The target is the YbjN domain-containing protein from Aureispira.

Target sequence: MIIKKISRYFQRIGIDYITDPDRQALSFDVKTPEGEWQCLVLVGNKTKDCTTKMHSGVGLYSTHPMKVPSTLRNQMAIFLMCLNSDRVFGNFELDPDSGDLHFKTYIDFENRSFSEKTVERNLLINISIMEQHLQKITTMINCA

Starting minibinder: DESLLISFLKLHQAVKDFLNAHPDNEEGKAILRRYYELRGMFEALPDEGADAEEARVREQLRQLQERFAALQAAH

All structures and binding outcomes here are computed predictions, not measurements.

## Step 1: Arg58→Tyr

Arg58, on the binder's third helix, forms a salt bridge with target Glu120. With tyrosine there, predicted target engagement falls sharply, and the starting design remains the incumbent. Tyr58 finds no steady contact, and binder Arg39 loses its hydrogen bond to target Ser128. Removing a positive charge probably matters because binder Glu54 also lies near the acidic Glu120.

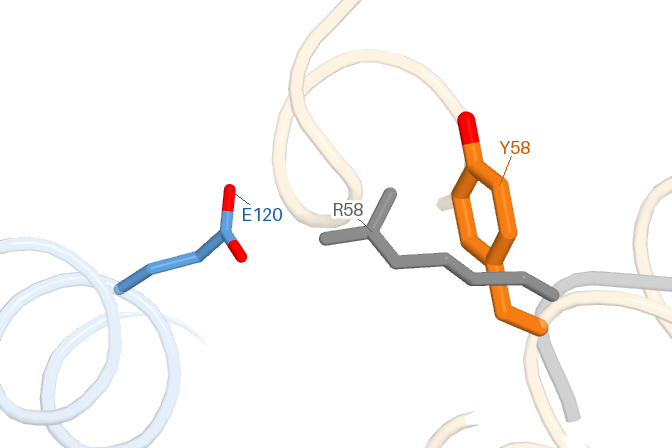
Arg58→Tyr beside target Glu120, with the old side chain gray, the new one orange and target residues blue. These views use one predicted model apiece and draw its polar contacts as dashes; the discussion ignores those that don't recur across predictions.

## Step 2: Gln13→Tyr

Gln13, on the binder's first helix, rests against target Pro33. The variant's modelled grip loosens greatly. Tyr13 reaches target Thr32 as well as Pro33, and some new contacts appear nearby, but binder His12 and Lys16 leave Pro33 and binder Arg39 loses its salt bridge to target Glu131. The rigid ring may fit only by displacing its neighbors.

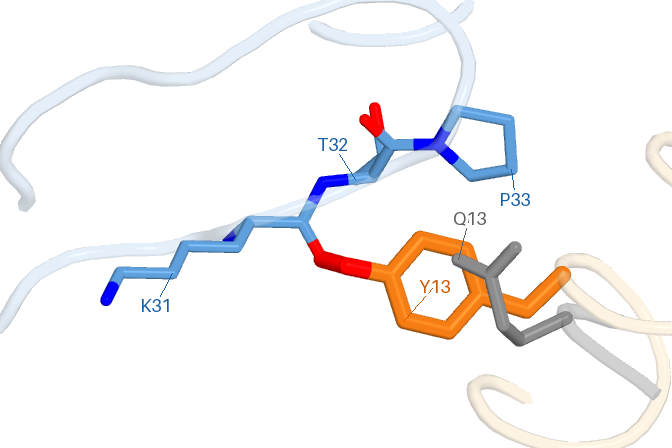
Gln13→Tyr with target Lys31, Thr32 and Pro33.

## Step 3: Ser3→Ile

Binder Ser3 sits just before the first helix, touching target Ile13. This swap is predicted to reduce affinity severely. No reliable pose emerges, so there are no contacts to interpret. Serine often caps the start of a helix, which isoleucine cannot do.

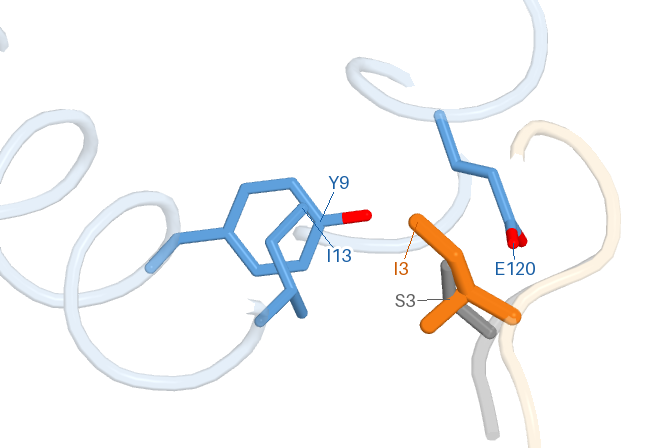
Ser3→Ile with target Tyr9, Ile13 and Glu120.

## Step 4: His12→Ile

His12, on the binder's first helix, lies against target Pro33. With isoleucine installed, the design is expected to be a far inferior binder. Its placement on the target is uncertain, so I can only guess that a flat ring suits the proline better than a branched chain.

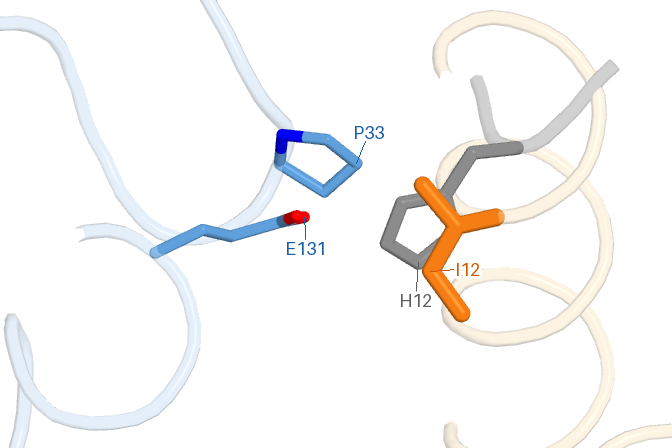
His12→Ile with target Pro33 and Glu131.

## Step 5: Glu43→Arg

Glu43, on the binder's second helix, contacts target Ile125 and hydrogen-bonds to target Ser128. The computed effect on binding is unfavorable. Arg43 keeps both contacts but brings its charge near target Arg87, while binder Arg39 loses its hydrogen bond to Ser128. Repulsion is a plausible cause.

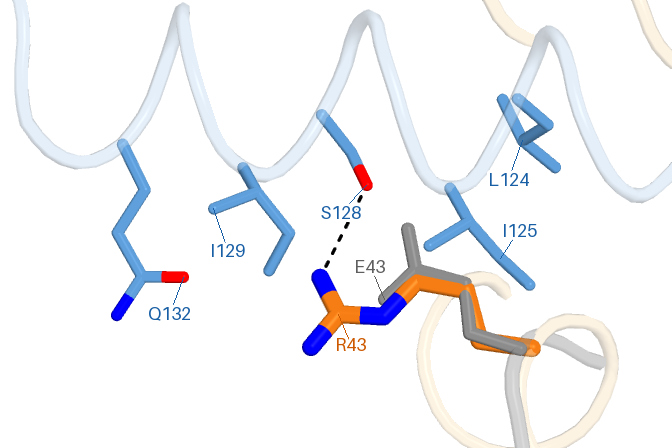
Glu43→Arg with target Leu124, Ile125, Ser128, Ile129 and Gln132.

## Step 6: Ser3→Val

Valine is a smaller hydrophobic replacement for the binder serine that touches target Ile13. Predicted engagement drops far below the incumbent's. As with isoleucine, the complex cannot be modelled with confidence. Both residues branch at the beta carbon and lack a hydroxyl, so crowding or a lost helix cap could explain both results.

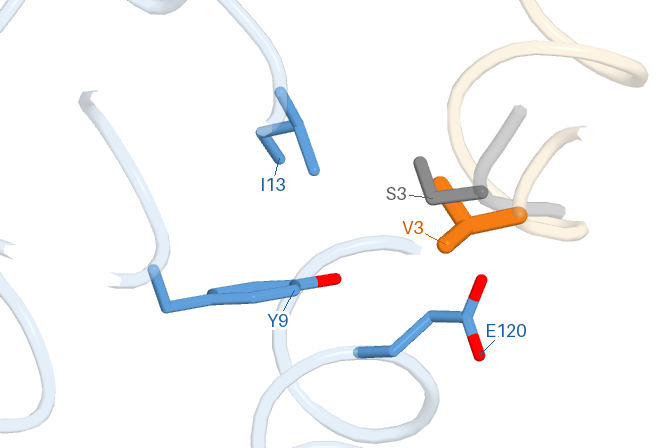
Ser3→Val with target Tyr9, Ile13 and Glu120.

## Step 7: Lys16→Met

Lys16, on the binder's first helix, leans on target Pro33 and pairs with target Glu34. The modelled grip neither tightens nor loosens appreciably, and the incumbent stays. Met16 keeps the proline contact without the salt bridge, suggesting that this charge pair adds little.

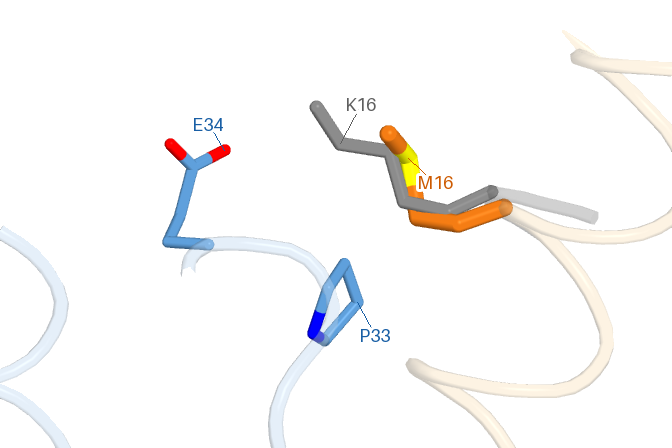
Lys16→Met with target Pro33 and Glu34.

## Step 8: Leu45→Ile

Leu45, in the loop after the binder's second helix, only grazes target Arg121. The swap is predicted to lower affinity. Ile45 actually touches Arg121 more, adding packing and a backbone hydrogen bond, so the contacts do not explain the loss.

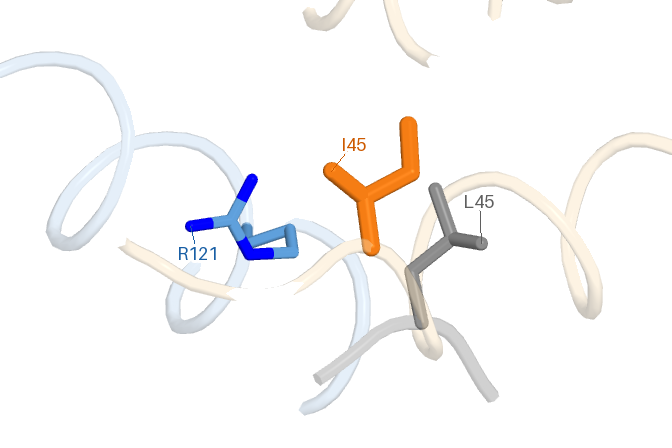
Leu45→Ile with target Arg121.

## Step 9: Phe8→Tyr

Phe8, on the binder's first helix, sits against target Leu124. The tyrosine variant is expected to be an inferior binder. Tyr8 retains Leu124 and reaches target Ser128, while binder Arg39 loses its hydrogen bond to that serine and binder Glu43 gains contact with target Ile129. The added hydroxyl may disturb a snug, largely nonpolar patch.

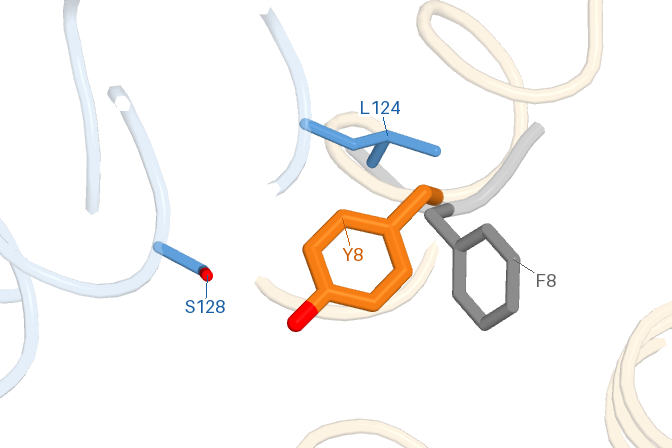
Phe8→Tyr with target Leu124 and Ser128.

## Step 10: Gln13→Met

Here methionine replaces the binder glutamine resting on target Pro33. The computed effect is favorable, and this variant becomes the incumbent. Met13 spreads across target Lys31, Thr32 and Pro33. A flexible nonpolar chain can probably follow this surface without the rearrangement that accompanied tyrosine.

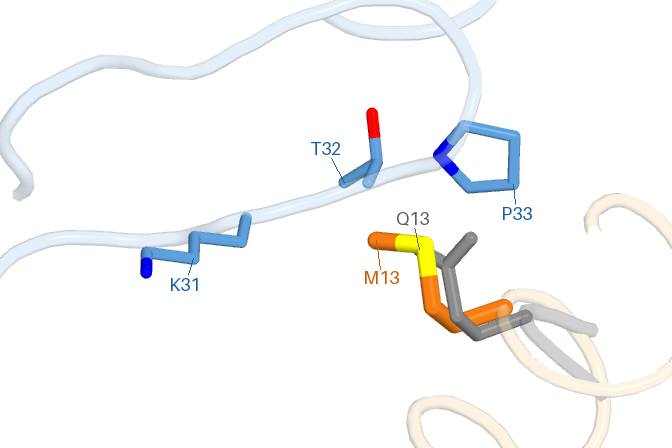
Gln13→Met with target Lys31, Thr32 and Pro33.

## Step 11: Glu48→Gly

Glu48, in the loop before the binder's third helix, brushes target Arg112. Predicted engagement is reduced relative to the Met13 incumbent. Gly48 makes no lasting contact. So faint a lost contact explains little, though glycine may loosen the loop or remove a longer-range attraction to the arginine.

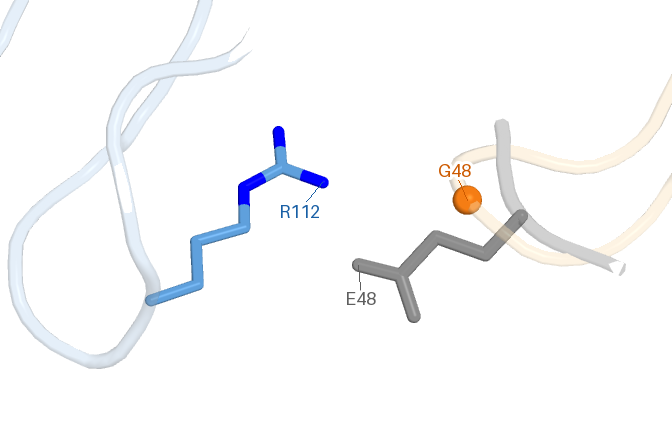
Glu48→Gly with target Arg112.

## Step 12: Leu5→Ile

Leu5, near the start of the binder's first helix, nestles against target Glu120, Leu123 and Leu124, with a backbone hydrogen bond to Glu120. The modelled grip loosens drastically, and no dependable pose is found. Since isoleucine is leucine's isomer, shape or helix preference probably matters beyond hydrophobicity.

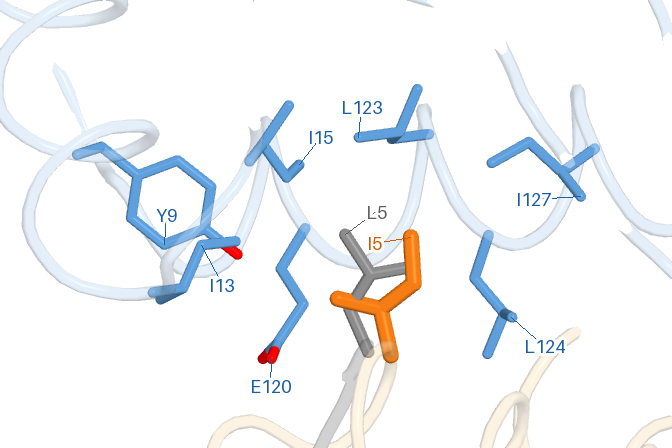
Leu5→Ile with target Tyr9, Ile13, Ile15, Glu120, Leu123, Leu124 and Ile127.

## Step 13: Leu4→Glu

Binder Leu4 hydrogen-bonds to target Glu120 through its backbone. The swap is predicted to be roughly neutral for affinity and is not kept. Glu4 preserves that bond and puts a like charge near Glu120, while binder Glu54 no longer sits close to it. The backbone seems to do the work here, though one repulsion may also be replacing another.

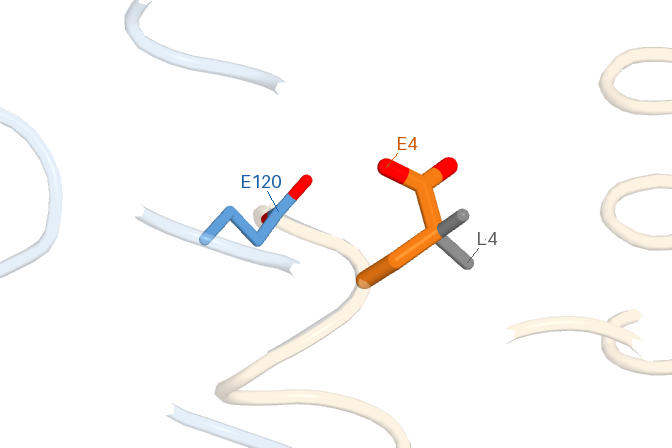
Leu4→Glu with target Glu120.

## Step 14: Met13→Asn

The incumbent's Met13 covers target Lys31, Thr32 and Pro33. With asparagine installed, the design is expected to bind less well. Asn13 keeps Pro33 and hydrogen-bonds to the Lys31 backbone, but binder His12 shifts from Pro33 to target Glu131, and the binder loses the Arg39 salt bridge and Glu43 hydrogen bond. A short polar chain apparently cannot replace methionine's broader packing.

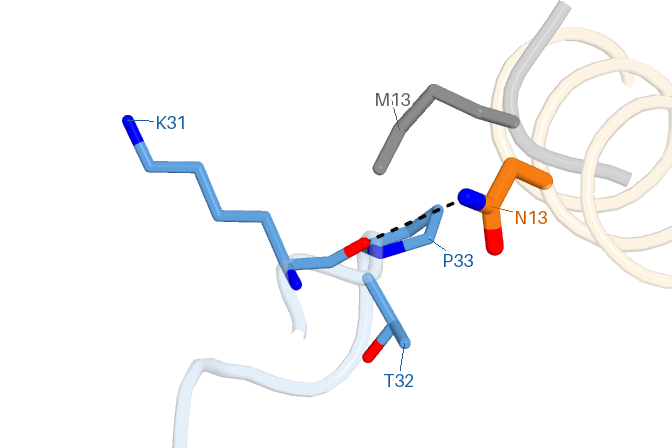
Met13→Asn with target Lys31, Thr32 and Pro33.

## Step 15: Glu43→Met

In the incumbent, binder Glu43 contacts target Leu124 and Ile125 and hydrogen-bonds to target Ser128, with a backbone bond to target Arg121. The computed effect is favorable, so Met43 joins Met13 in the new incumbent. Met43 simply lies against Ile125 and Ser128. Given the arginine result, this partly hydrophobic surface seems to prefer an uncharged chain, even at the cost of hydrogen bonds.

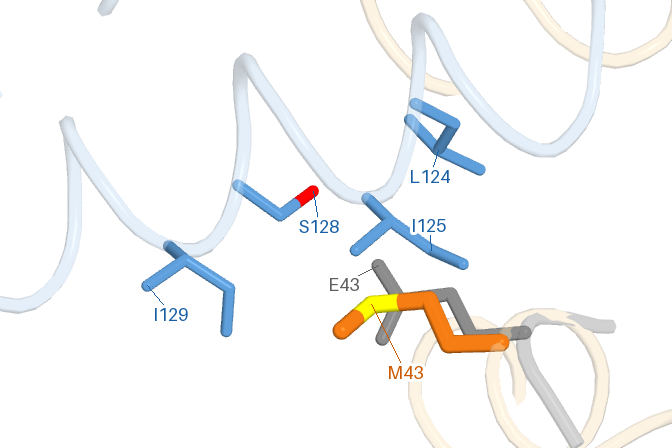
Glu43→Met with target Leu124, Ile125, Ser128 and Ile129.

## Step 16: Leu45→Asp

Binder Leu45 now makes a backbone hydrogen bond to target Arg121. With aspartate, predicted engagement declines. Asp45 keeps that bond but forms no salt bridge, and binder Asp47 loses its own to Arg121. Since isoleucine also fared worse, leucine may be helping to hold the loop's shape.

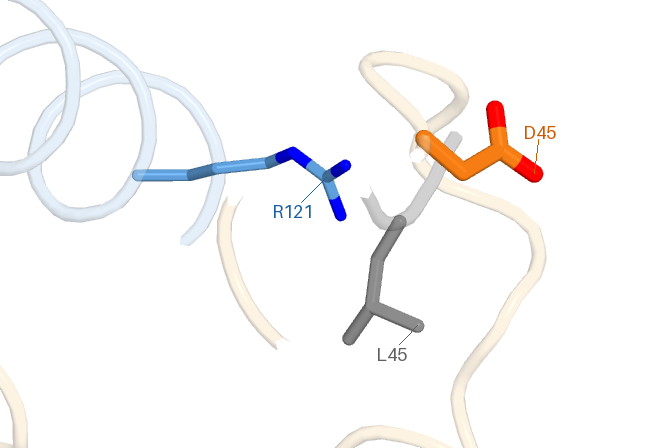
Leu45→Asp with target Arg121, the old binder superimposed on the new pose.

## Step 17: Arg39→Leu

Arg39, on the binder's second helix, lies across target Leu124 and Ser128 and forms a salt bridge with target Glu131. The modelled grip weakens greatly, and the variant has no trustworthy pose. Leucine is nonpolar like arginine's stem, but lacks the reach and charge that this site probably needs.

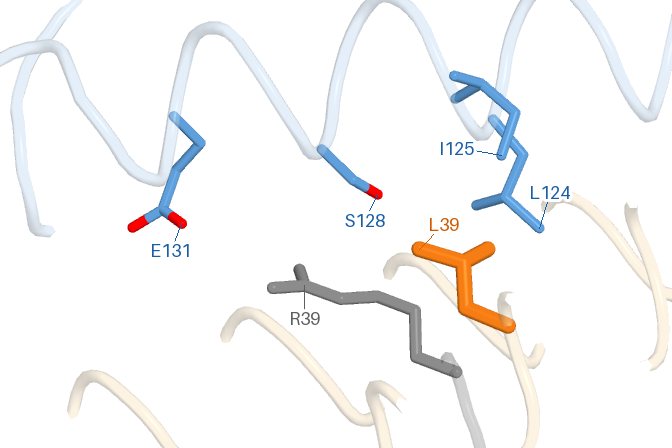
Arg39→Leu with target Leu124, Ile125, Ser128 and Glu131.

## Step 18: Leu5→Phe

Phenylalanine puts a ring where binder Leu5 meets target Glu120, Leu123 and Leu124. The swap is predicted to cut affinity heavily. Phe5 keeps all those contacts and adds target Ile15 and Ile127, so the contacts alone do not account for it. Together with isoleucine, it suggests a site closely fitted to leucine's shape.

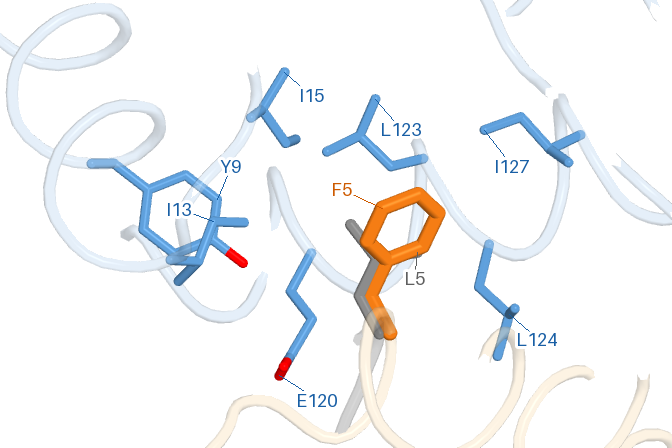
Leu5→Phe with target Tyr9, Ile13, Ile15, Glu120, Leu123, Leu124 and Ile127.

## Step 19: Gln63→Lys

Gln63, on the binder's third helix, has no steady contact with the target. With lysine installed, the design is expected to be an equivalent binder, and the incumbent stays. Lys63 also makes no contact, consistent with a position away from the interface.

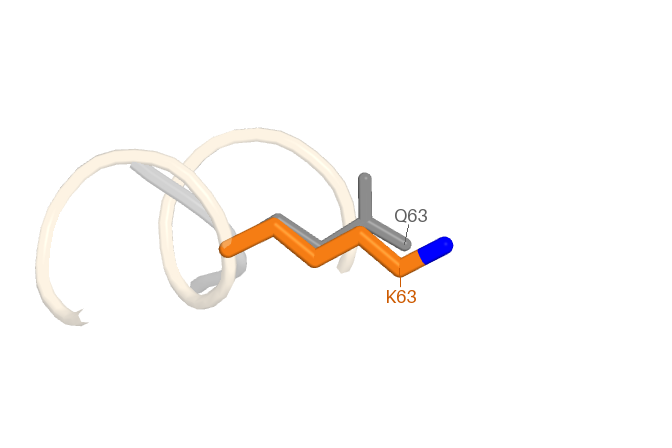
Gln63→Lys, with no target residue close enough to be drawn.

## The resulting design

The best design carries Gln13→Met/Glu43→Met. It is predicted to bind far better than the start, with a confidently modelled interface.

Final sequence: DESLLISFLKLHMAVKDFLNAHPDNEEGKAILRRYYELRGMFMALPDEGADAEEARVREQLRQLQERFAALQAAH

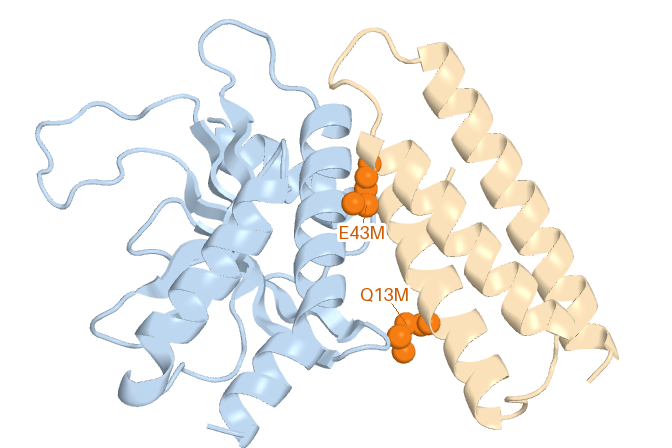
The final complex, target pale blue and binder pale orange, with the Gln13→Met/Glu43→Met side chains as orange spheres.

## What this target wants

The predictions favor a closely fitted nonpolar face against the target helix running from Glu120 to Glu131. Binder Leu5 and Phe8 supply it around target Leu123 and Leu124, joined by Leu9 and Phe42, which were not varied. Flexible, uncharged methionine is preferred at binder position 43, against target Ile125 and Ser128, and at position 13, against target Thr32 and Pro33.

They also favor keeping binder Ser3 at the helix start, His12 by target Pro33, Arg39 reaching target Glu131, and Leu45 and Glu48 in the loop near target Arg121. Binder Arg58 is worth keeping too, although its salt bridge to target Glu120 is absent from the final model. Binder positions 4, 16 and 63 each tolerated the one swap tried.

The changes to avoid, on these predictions, are beta-branched residues at binder positions 3, 5, 12 and 45, larger aromatic side chains at 5, 8 and 13, a short polar chain at 13, and positive charge at 43. Extra contacts alone are a poor guide, since several swaps add them and still lower predicted binding.